Biochemist: The target is the mannitol operon repressor from Pseudomonas syringae, or possibly one domain of it.

Target sequence: MISGQDNDKLRRLINEFHDESDRGCAVITICVLEEKLLELLEARVPKCSASELRNLAPLGRLSLSVDNAYLVGVLSERNRTEFKQLIKIRNMFAHKPLEGLSFLHHDIIHLCSKLILCDMVDELILEDARHRYVCSVVMLYLSLHHELEELERITELPDRGFVFED

Starting minibinder, 70 residues: MKLKLSEENKKELFNIIFADSDDILTDFEEMSEGDRILVIAVALFLWQNYGNLKNADDVIEYAKEERKKQ

Modelled complex:
């Protein structure tokens, strides 16, 4: 699970998260998680074309892709719930550009308070909504990366009976 | 139940995570906010995914063993 090259990549990603505006952070973090989710789905399902994979992970339908990842057994119920909460937060930033939203806005703070993965520790740094959000993103990323290393591909159901020639 | 992480726990875990890192420049004594969040997230991830880890010392020991496998 933890390799030096993977940890260096993650550290660089987190530094980029911190350099972004609040809206940029919300958008980029979800993009990173989506890319990892697609890797997981591609590795899990029987070999298929990129077009066929998009039936499980259609562009613009990330919440559906999350549900499908849960259904094919590469995402736990807890992580599915957290992923959907992160998507909801990103959607607030993406769909309300003129409302001056930030991680200091009371609606965003309220949504971040519903994130549960980082509740298992008492850290003052995680009382900040943006830090709480990023912590949940990193924990979810680690979970997806771990599953990618551990998963087995679903076996294609073989044909039964005789095979037509021609 | 909550995982208790001392400042020493976090520094030790940071050093384990980045023992062979090409990106670590010079001084590990002062972790950035990003580094702190990463260490906390890794600790929580390990603690939550392995049911036999009871505390921060167990998490750190597990992380050491995982690094040896690489």
């Amino acid at each position: 699970m933890i390799s030096g090259q993977d940890n260096d990549k993650l550290r660089r990603l987190i530094n980029e998260f911190h350099d972004e505006s609040d809206r940029g952070c919300a958008v980029i973090t979800i993009c990173v998680l989506e890319e990892k989710l697609l890797e997981l789905l591609e590795a899990r399902v029987p070999k298929c074309s990129a077009s066929e994979l998009r039936n499980l992970a259609p562009l613009g339908r990330l919440s559906l892709s999350v549900d499908n990842a849960y259904l094919v057994g590469v995402l736990s119920e807890r992580n599915r719930t957290e992923f959907k909460q992160l998507i909801k937060i990103r959607n607030m930033f993406a769909h309300k550009p003129l409302e001056g939203l930030s991680f200091l806005h009371h609606d965003i703070i309220h949504l971040c308070s519903k994130l549960i993965l980082c509740d298992m520790v008492d850290e003052l740094i995680l009382e900040d909504a943006r830090h709480r959000y990023v912590c949940s993103v990193v924990m979810l990323y680690l979970s997806l990366h771990h599953e990618l290393e551990e998963l087995e591909r679903i076996t294609e159901l073989p044909d039964r009976g005789f095979v037509f020639e021609d | 139940m909550k995982l208790k992480l001392s400042e020493e726990n976090k520094k030790e875990l940071f050093n384990i995570i980045f023992a062979d890192s090409d990106d670590i420049l010079t001084d590990f004594e002062e972790m950035s906010e990003g580094d702190r969040i990463l260490v906390i997230a890794v600790a929580l991830f390990l603690w939550q995914n392995y049911g036999n880890l009871k505390n921060a010392d167990d998490v750190i020991e597990y992380a050491k063993e995982e690094r040896k496998k690489q």

Where is the site?

Structural biologist: It spans the target's N-terminal region, the loop from Leu117 to Glu123, and the helical stretch running to His146. All structures and outcomes here are computed, and none has been confirmed by experiment.

Biochemist: What does tyrosine in place of the binder's Leu3 do to binding?

Structural biologist: Predicted binding is about unchanged, so the starting design remains the current lead. This loop residue keeps its backbone hydrogen bond to the target's Met120, adds one to Asp122, and packs against Met120 and Val121. Losing the salt bridge from binder Lys2 to Asp122 may offset those gains.

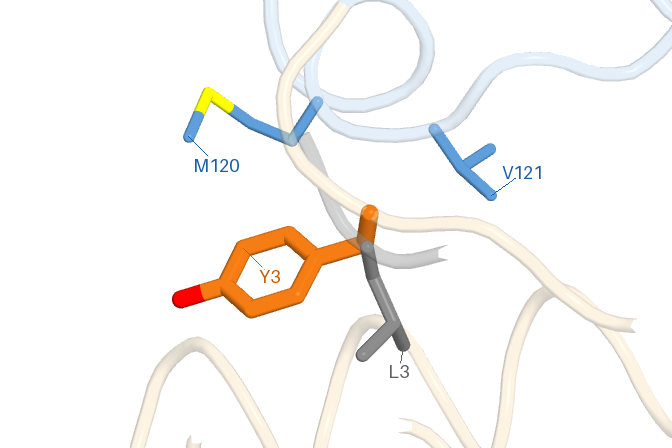
Tyrosine in place of Leu3 near Met120 and Val121, with the old side chain gray, the new one orange and target residues blue. Throughout, dashed lines are the polar contacts of just the one model drawn; the text follows the consensus of the predictions, so the two can differ.

Biochemist: Does threonine in place of Met1 do anything at all?

Structural biologist: Not really, in the prediction. Either residue only grazes the target's Met120.

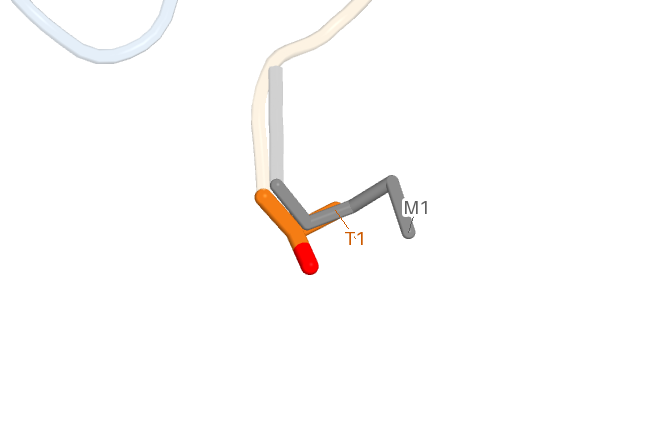
Threonine in place of Met1, with no target residue close enough to draw.

Biochemist: How would you rate threonine in place of Ile24?

Structural biologist: Neutral, as modelled. This loop residue gives up only a faint contact with the target's Arg11.

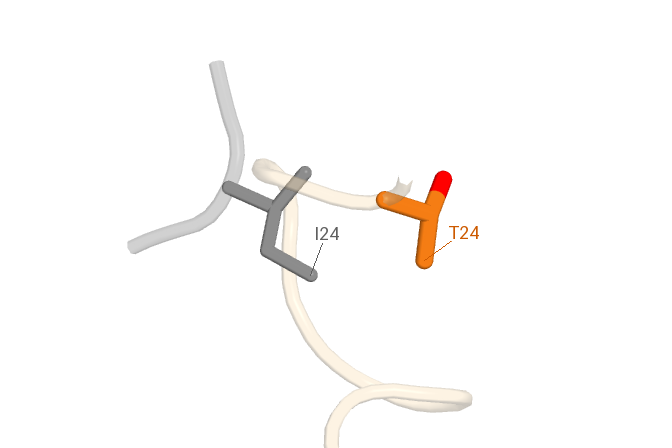
Threonine in place of Ile24, the old binder laid onto the new pose, with no target residue close enough to draw.

Biochemist: What follows from glutamine in place of Ile37 with phenylalanine in place of Arg67?

Structural biologist: Predicted binding becomes far weaker, with no reliable placement of the binder. Ile37, in helix 2, packs against the target's His131, Val134 and Cys135, while Arg67 in helix 3 only skims the target's N-terminus. A polar amide may suit that largely nonpolar patch poorly, but either replacement could be responsible.

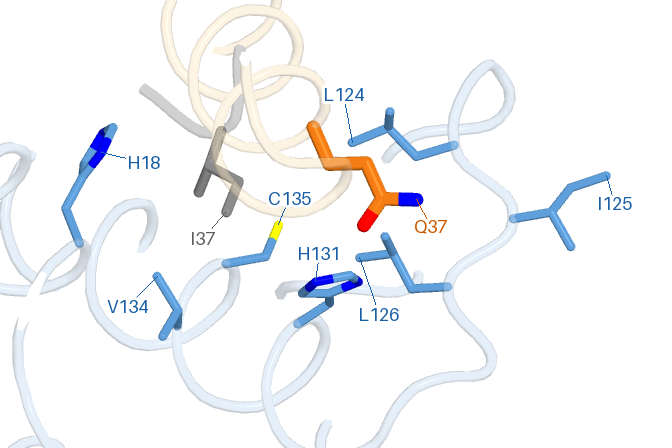
Glutamine in place of Ile37, near the target's His131, Val134 and Cys135.

Biochemist: Does glutamate in place of Phe18 matter?

Structural biologist: Yes, it greatly weakens predicted binding, and the docking becomes uncertain. The helix 1 ring lies against the target's Asn7 and Arg11. Glutamate could in principle pair with arginine, but apparently cannot substitute for that broad packing surface.

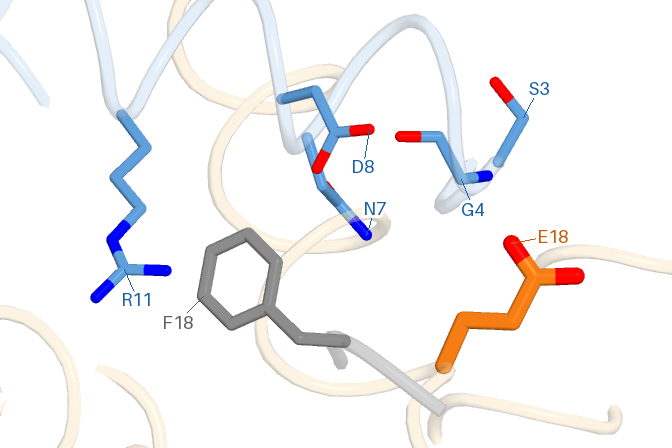
Glutamate in place of Phe18, laid onto the earlier pose near the target's Asn7 and Arg11.

Biochemist: Rate glutamate in place of Leu5 with aspartate in place of Phe45.

Structural biologist: Very harmful in the prediction, with no convincing complex. Leu5 brushes the target's Val121 and Glu123, while Phe45 in helix 2 covers Leu142, Ser143 and His146. Charge repulsion at Glu123 or the lost aromatic packing could each contribute.

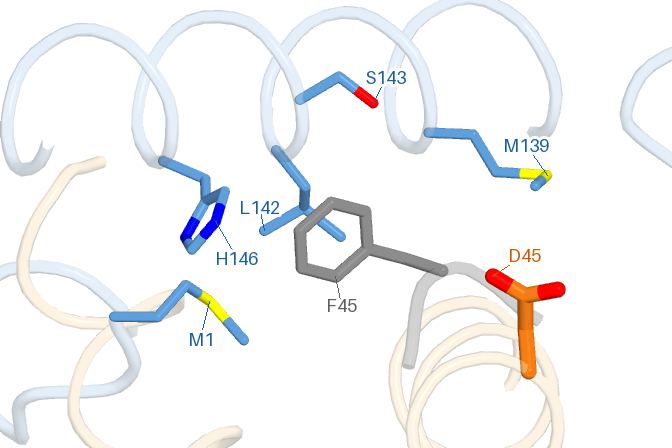
Aspartate in place of Phe45, laid onto the earlier pose near the target's Leu142, Ser143 and His146.

Biochemist: What is the consequence of tyrosine in place of Ile40?

Structural biologist: Modelled binding becomes much weaker. Isoleucine, in helix 2, rests against the target's Glu123. Tyrosine adds a hydrogen bond there and reaches Ile125 and Leu126, though the binder's Lys2 salt bridge goes. The contacts don't explain so large a drop; the ring may be too bulky.

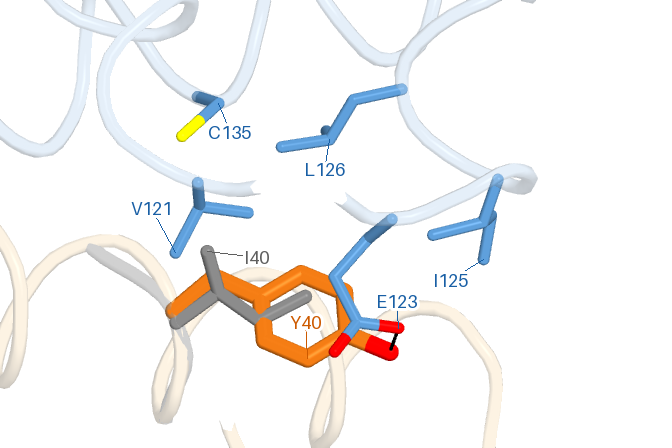
Tyrosine in place of Ile40, near the target's Glu123, Ile125 and Leu126.

Biochemist: Does isoleucine in place of Met1 change anything?

Structural biologist: Not appreciably, by prediction. Contact with the target's Met120 stays marginal, which probably explains this position's tolerance.

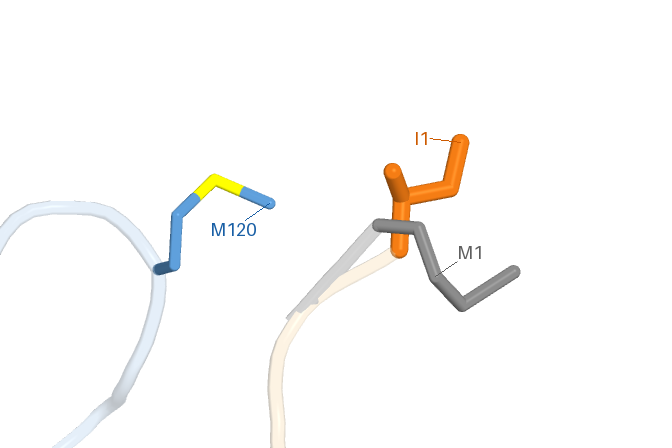
Isoleucine in place of Met1, beside the target's Met120.

Biochemist: Your verdict on arginine in place of Lys10?

Structural biologist: Predicted to be harmful. This helix 1 position keeps its salt bridge to the target's Glu123 but stops packing against it, and binder Phe14 loses contact with target Arg11. Preserving the charge seems insufficient.

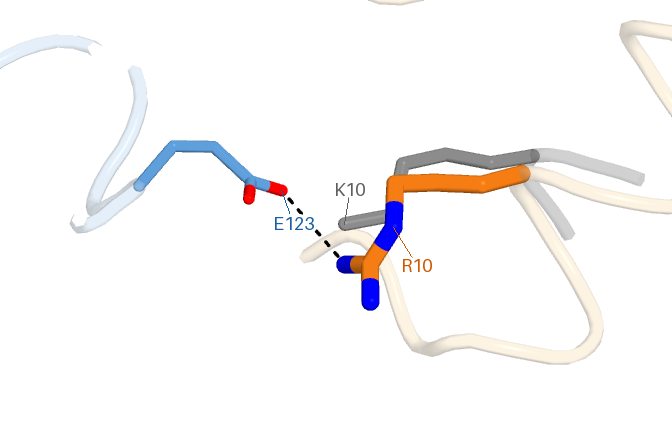
Arginine in place of Lys10, beside the target's Glu123.

Biochemist: What comes of tryptophan in place of Ala41 with valine in place of Phe45?

Structural biologist: Predicted binding falls sharply, leaving no trustworthy pose. Ala41 sits against the target's Val138, where tryptophan may not fit, and valine offers less surface to Leu142 and His146. The two effects cannot be separated.

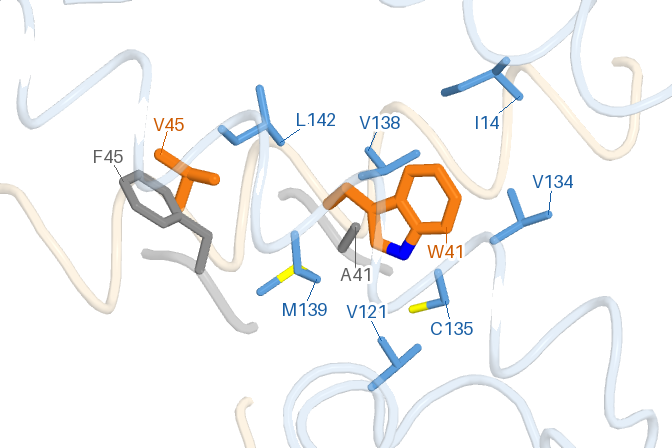
Tryptophan in place of Ala41 and valine in place of Phe45, with the target's Val138, Met139 and Leu142.

Biochemist: Does proline in place of Gly34 have any effect?

Structural biologist: Yes, it strengthens predicted binding, and this candidate becomes the current lead. Glycine hardly reaches the target's Ile14 and His18, whereas proline packs against both and Asn15. Binder Ile37 also takes over the Ile14 contact from Leu38. The ring probably fills a gap, and proline is often well tolerated near a helix's start, as here in helix 2.

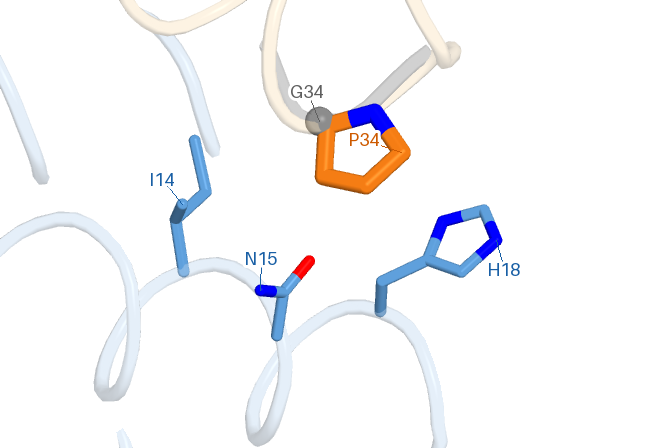
Proline in place of Gly34, near the target's Ile14, Asn15 and His18.

Biochemist: With Pro34 kept, how does valine in place of Leu5 rate?

Structural biologist: Neutral, as computed. In the current lead, Leu5 packs against the target's Val121. Valine falls short, but binder Ile40 picks up that contact, perhaps compensating.

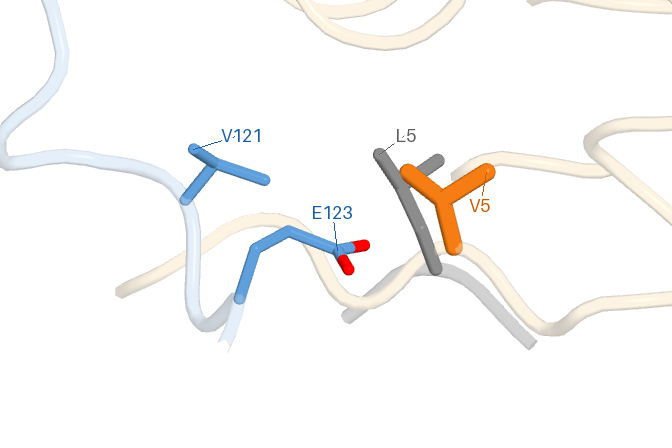
Valine in place of Leu5, near the target's Val121 and Glu123.

Biochemist: What results from phenylalanine in place of Leu5 with valine in place of Leu44?

Structural biologist: Predicted binding weakens. Phe5 loses the target's Val121. Val44, in helix 2, still meets Met120, Val121 and Met139 but no longer reaches Cys118. It may underfill that hydrophobic pocket, though neither replacement appears alone.

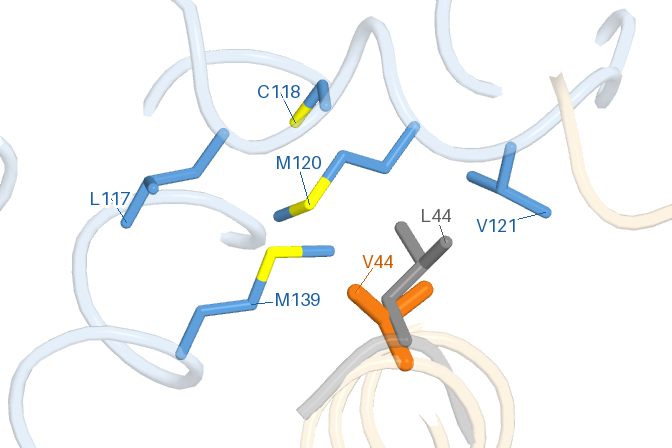
Valine in place of Leu44, among the target's Cys118, Met120, Val121 and Met139.

Biochemist: Do methionine in place of Leu3 and methionine in place of Tyr50 make a difference?

Structural biologist: Hardly any is predicted. Met3 keeps the backbone bond to the target's Met120, and loop residue Met50 packs against His146, which tyrosine only brushes, without evident benefit.

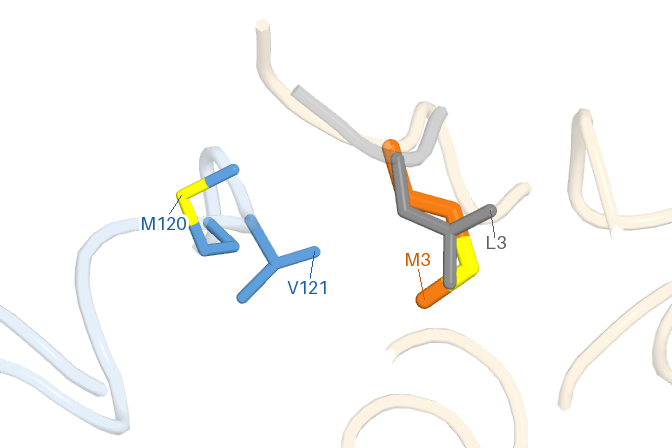
Methionine in place of Leu3, near the target's Met120 and Val121.

Biochemist: Rate asparagine in place of Asp35.

Structural biologist: Neutral in the prediction, although helix 2 loses its salt bridge to the target's Arg11. That pairing seems dispensable, perhaps because water competes for both charges.

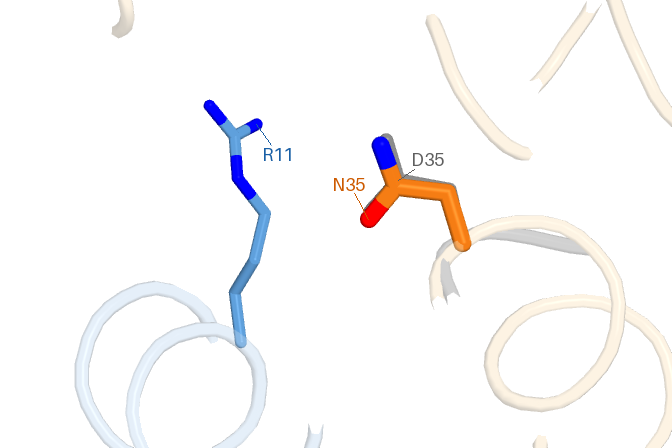
Asparagine in place of Asp35, beside the target's Arg11.

Biochemist: What does leucine in place of Glu33 do?

Structural biologist: Modelled binding stays much the same. Glutamate already packs against the target's His18 and Ile125, and leucine's added contact with His131 brings no clear advantage.

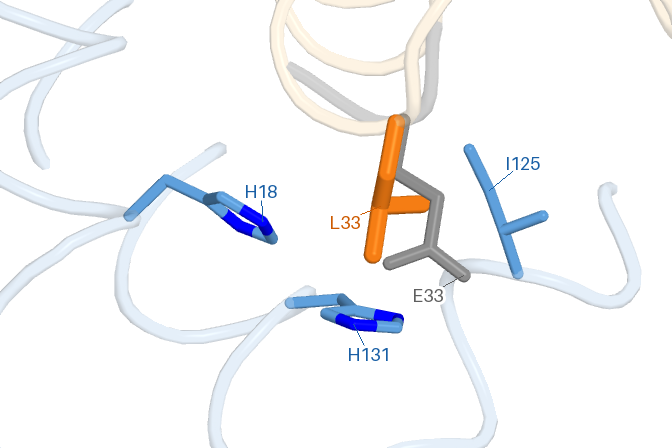
Leucine in place of Glu33, near the target's His18, Ile125 and His131.

Biochemist: Does valine in place of Leu3 affect binding?

Structural biologist: Yes, it is predicted to weaken it. The backbone bond to the target's Met120 persists and one to Asp122 forms. The binder's Lys2 salt bridge breaks, but it also breaks with tyrosine here at no net cost, so the contacts leave this unexplained.

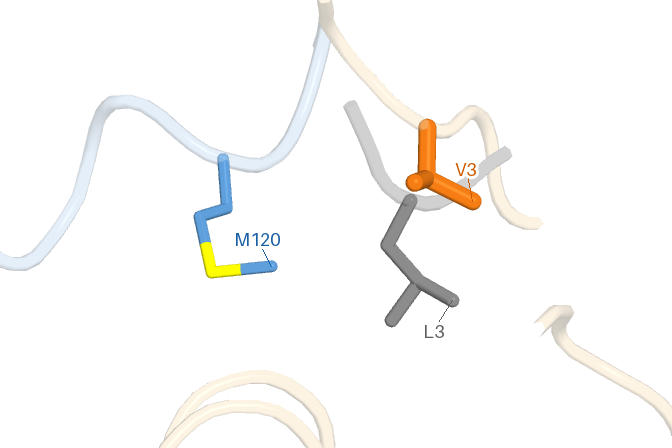
Valine in place of Leu3, beside the target's Met120.

Biochemist: How do you rate leucine in place of Ile17 with tryptophan in place of Phe45?

Structural biologist: Beneficial, as predicted, making this the current lead. Leu17, in helix 1, keeps its contacts with the target's Asn7 and adds Ile2. Trp45 retains Leu142, Ser143 and His146, extends to Met139 and hydrogen-bonds to Ser143. Indole offers both a larger surface and an NH donor, which plausibly suits this patch, but neither replacement can take sole credit.

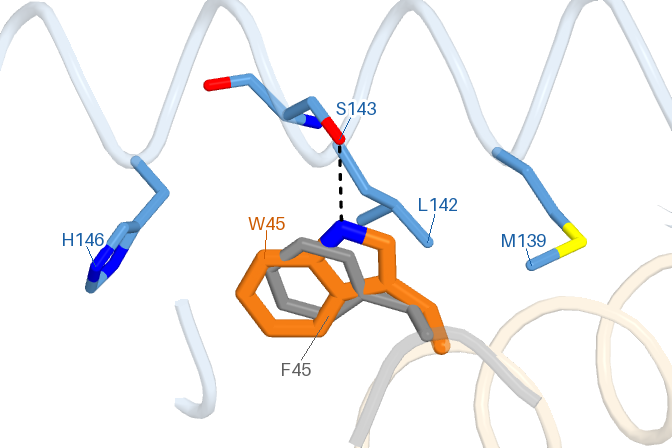
Tryptophan in place of Phe45, with the target's Met139, Leu142, Ser143 and His146.

Biochemist: Which design is best overall?

Structural biologist: The one carrying Leu17, Pro34 and Trp45, which has a confidently modelled interface and better predicted binding than the start.

Final sequence: MKLKLSEENKKELFNILFADSDDILTDFEEMSEPDRILVIAVALWLWQNYGNLKNADDVIEYAKEERKKQ

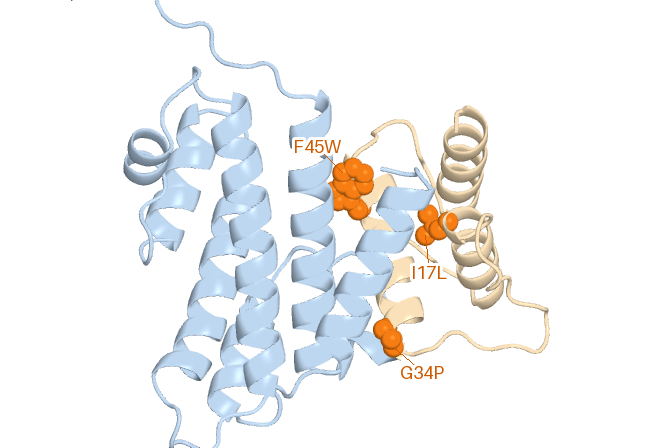
The whole final complex, target pale blue and binder pale orange, with side chains that differ from the start as orange spheres.

Biochemist: So what does this target want from a binder?

Structural biologist: The predictions favor a fitted, mostly hydrophobic helix 2: proline at 34 against the target's Ile14 and His18, isoleucine at 37 by Cys135, a small residue at 41 against Val138, leucine at 44 by Cys118, and a large aromatic at 45 over Leu142. The evidence for 37, 41, 44 and 45 comes only from paired replacements.

In helix 1, they favor phenylalanine at 18 against the target's Arg11, lysine at 10 for Glu123, and leucine at 17, at least alongside Trp45. Binder positions 1, 24, 33 and 35 tolerate the replacements tried. The predictions argue against acidic residues on the aromatic packing sites, tyrosine at 40, arginine at 10 and valine at 3, and they do not reliably reward extra contacts.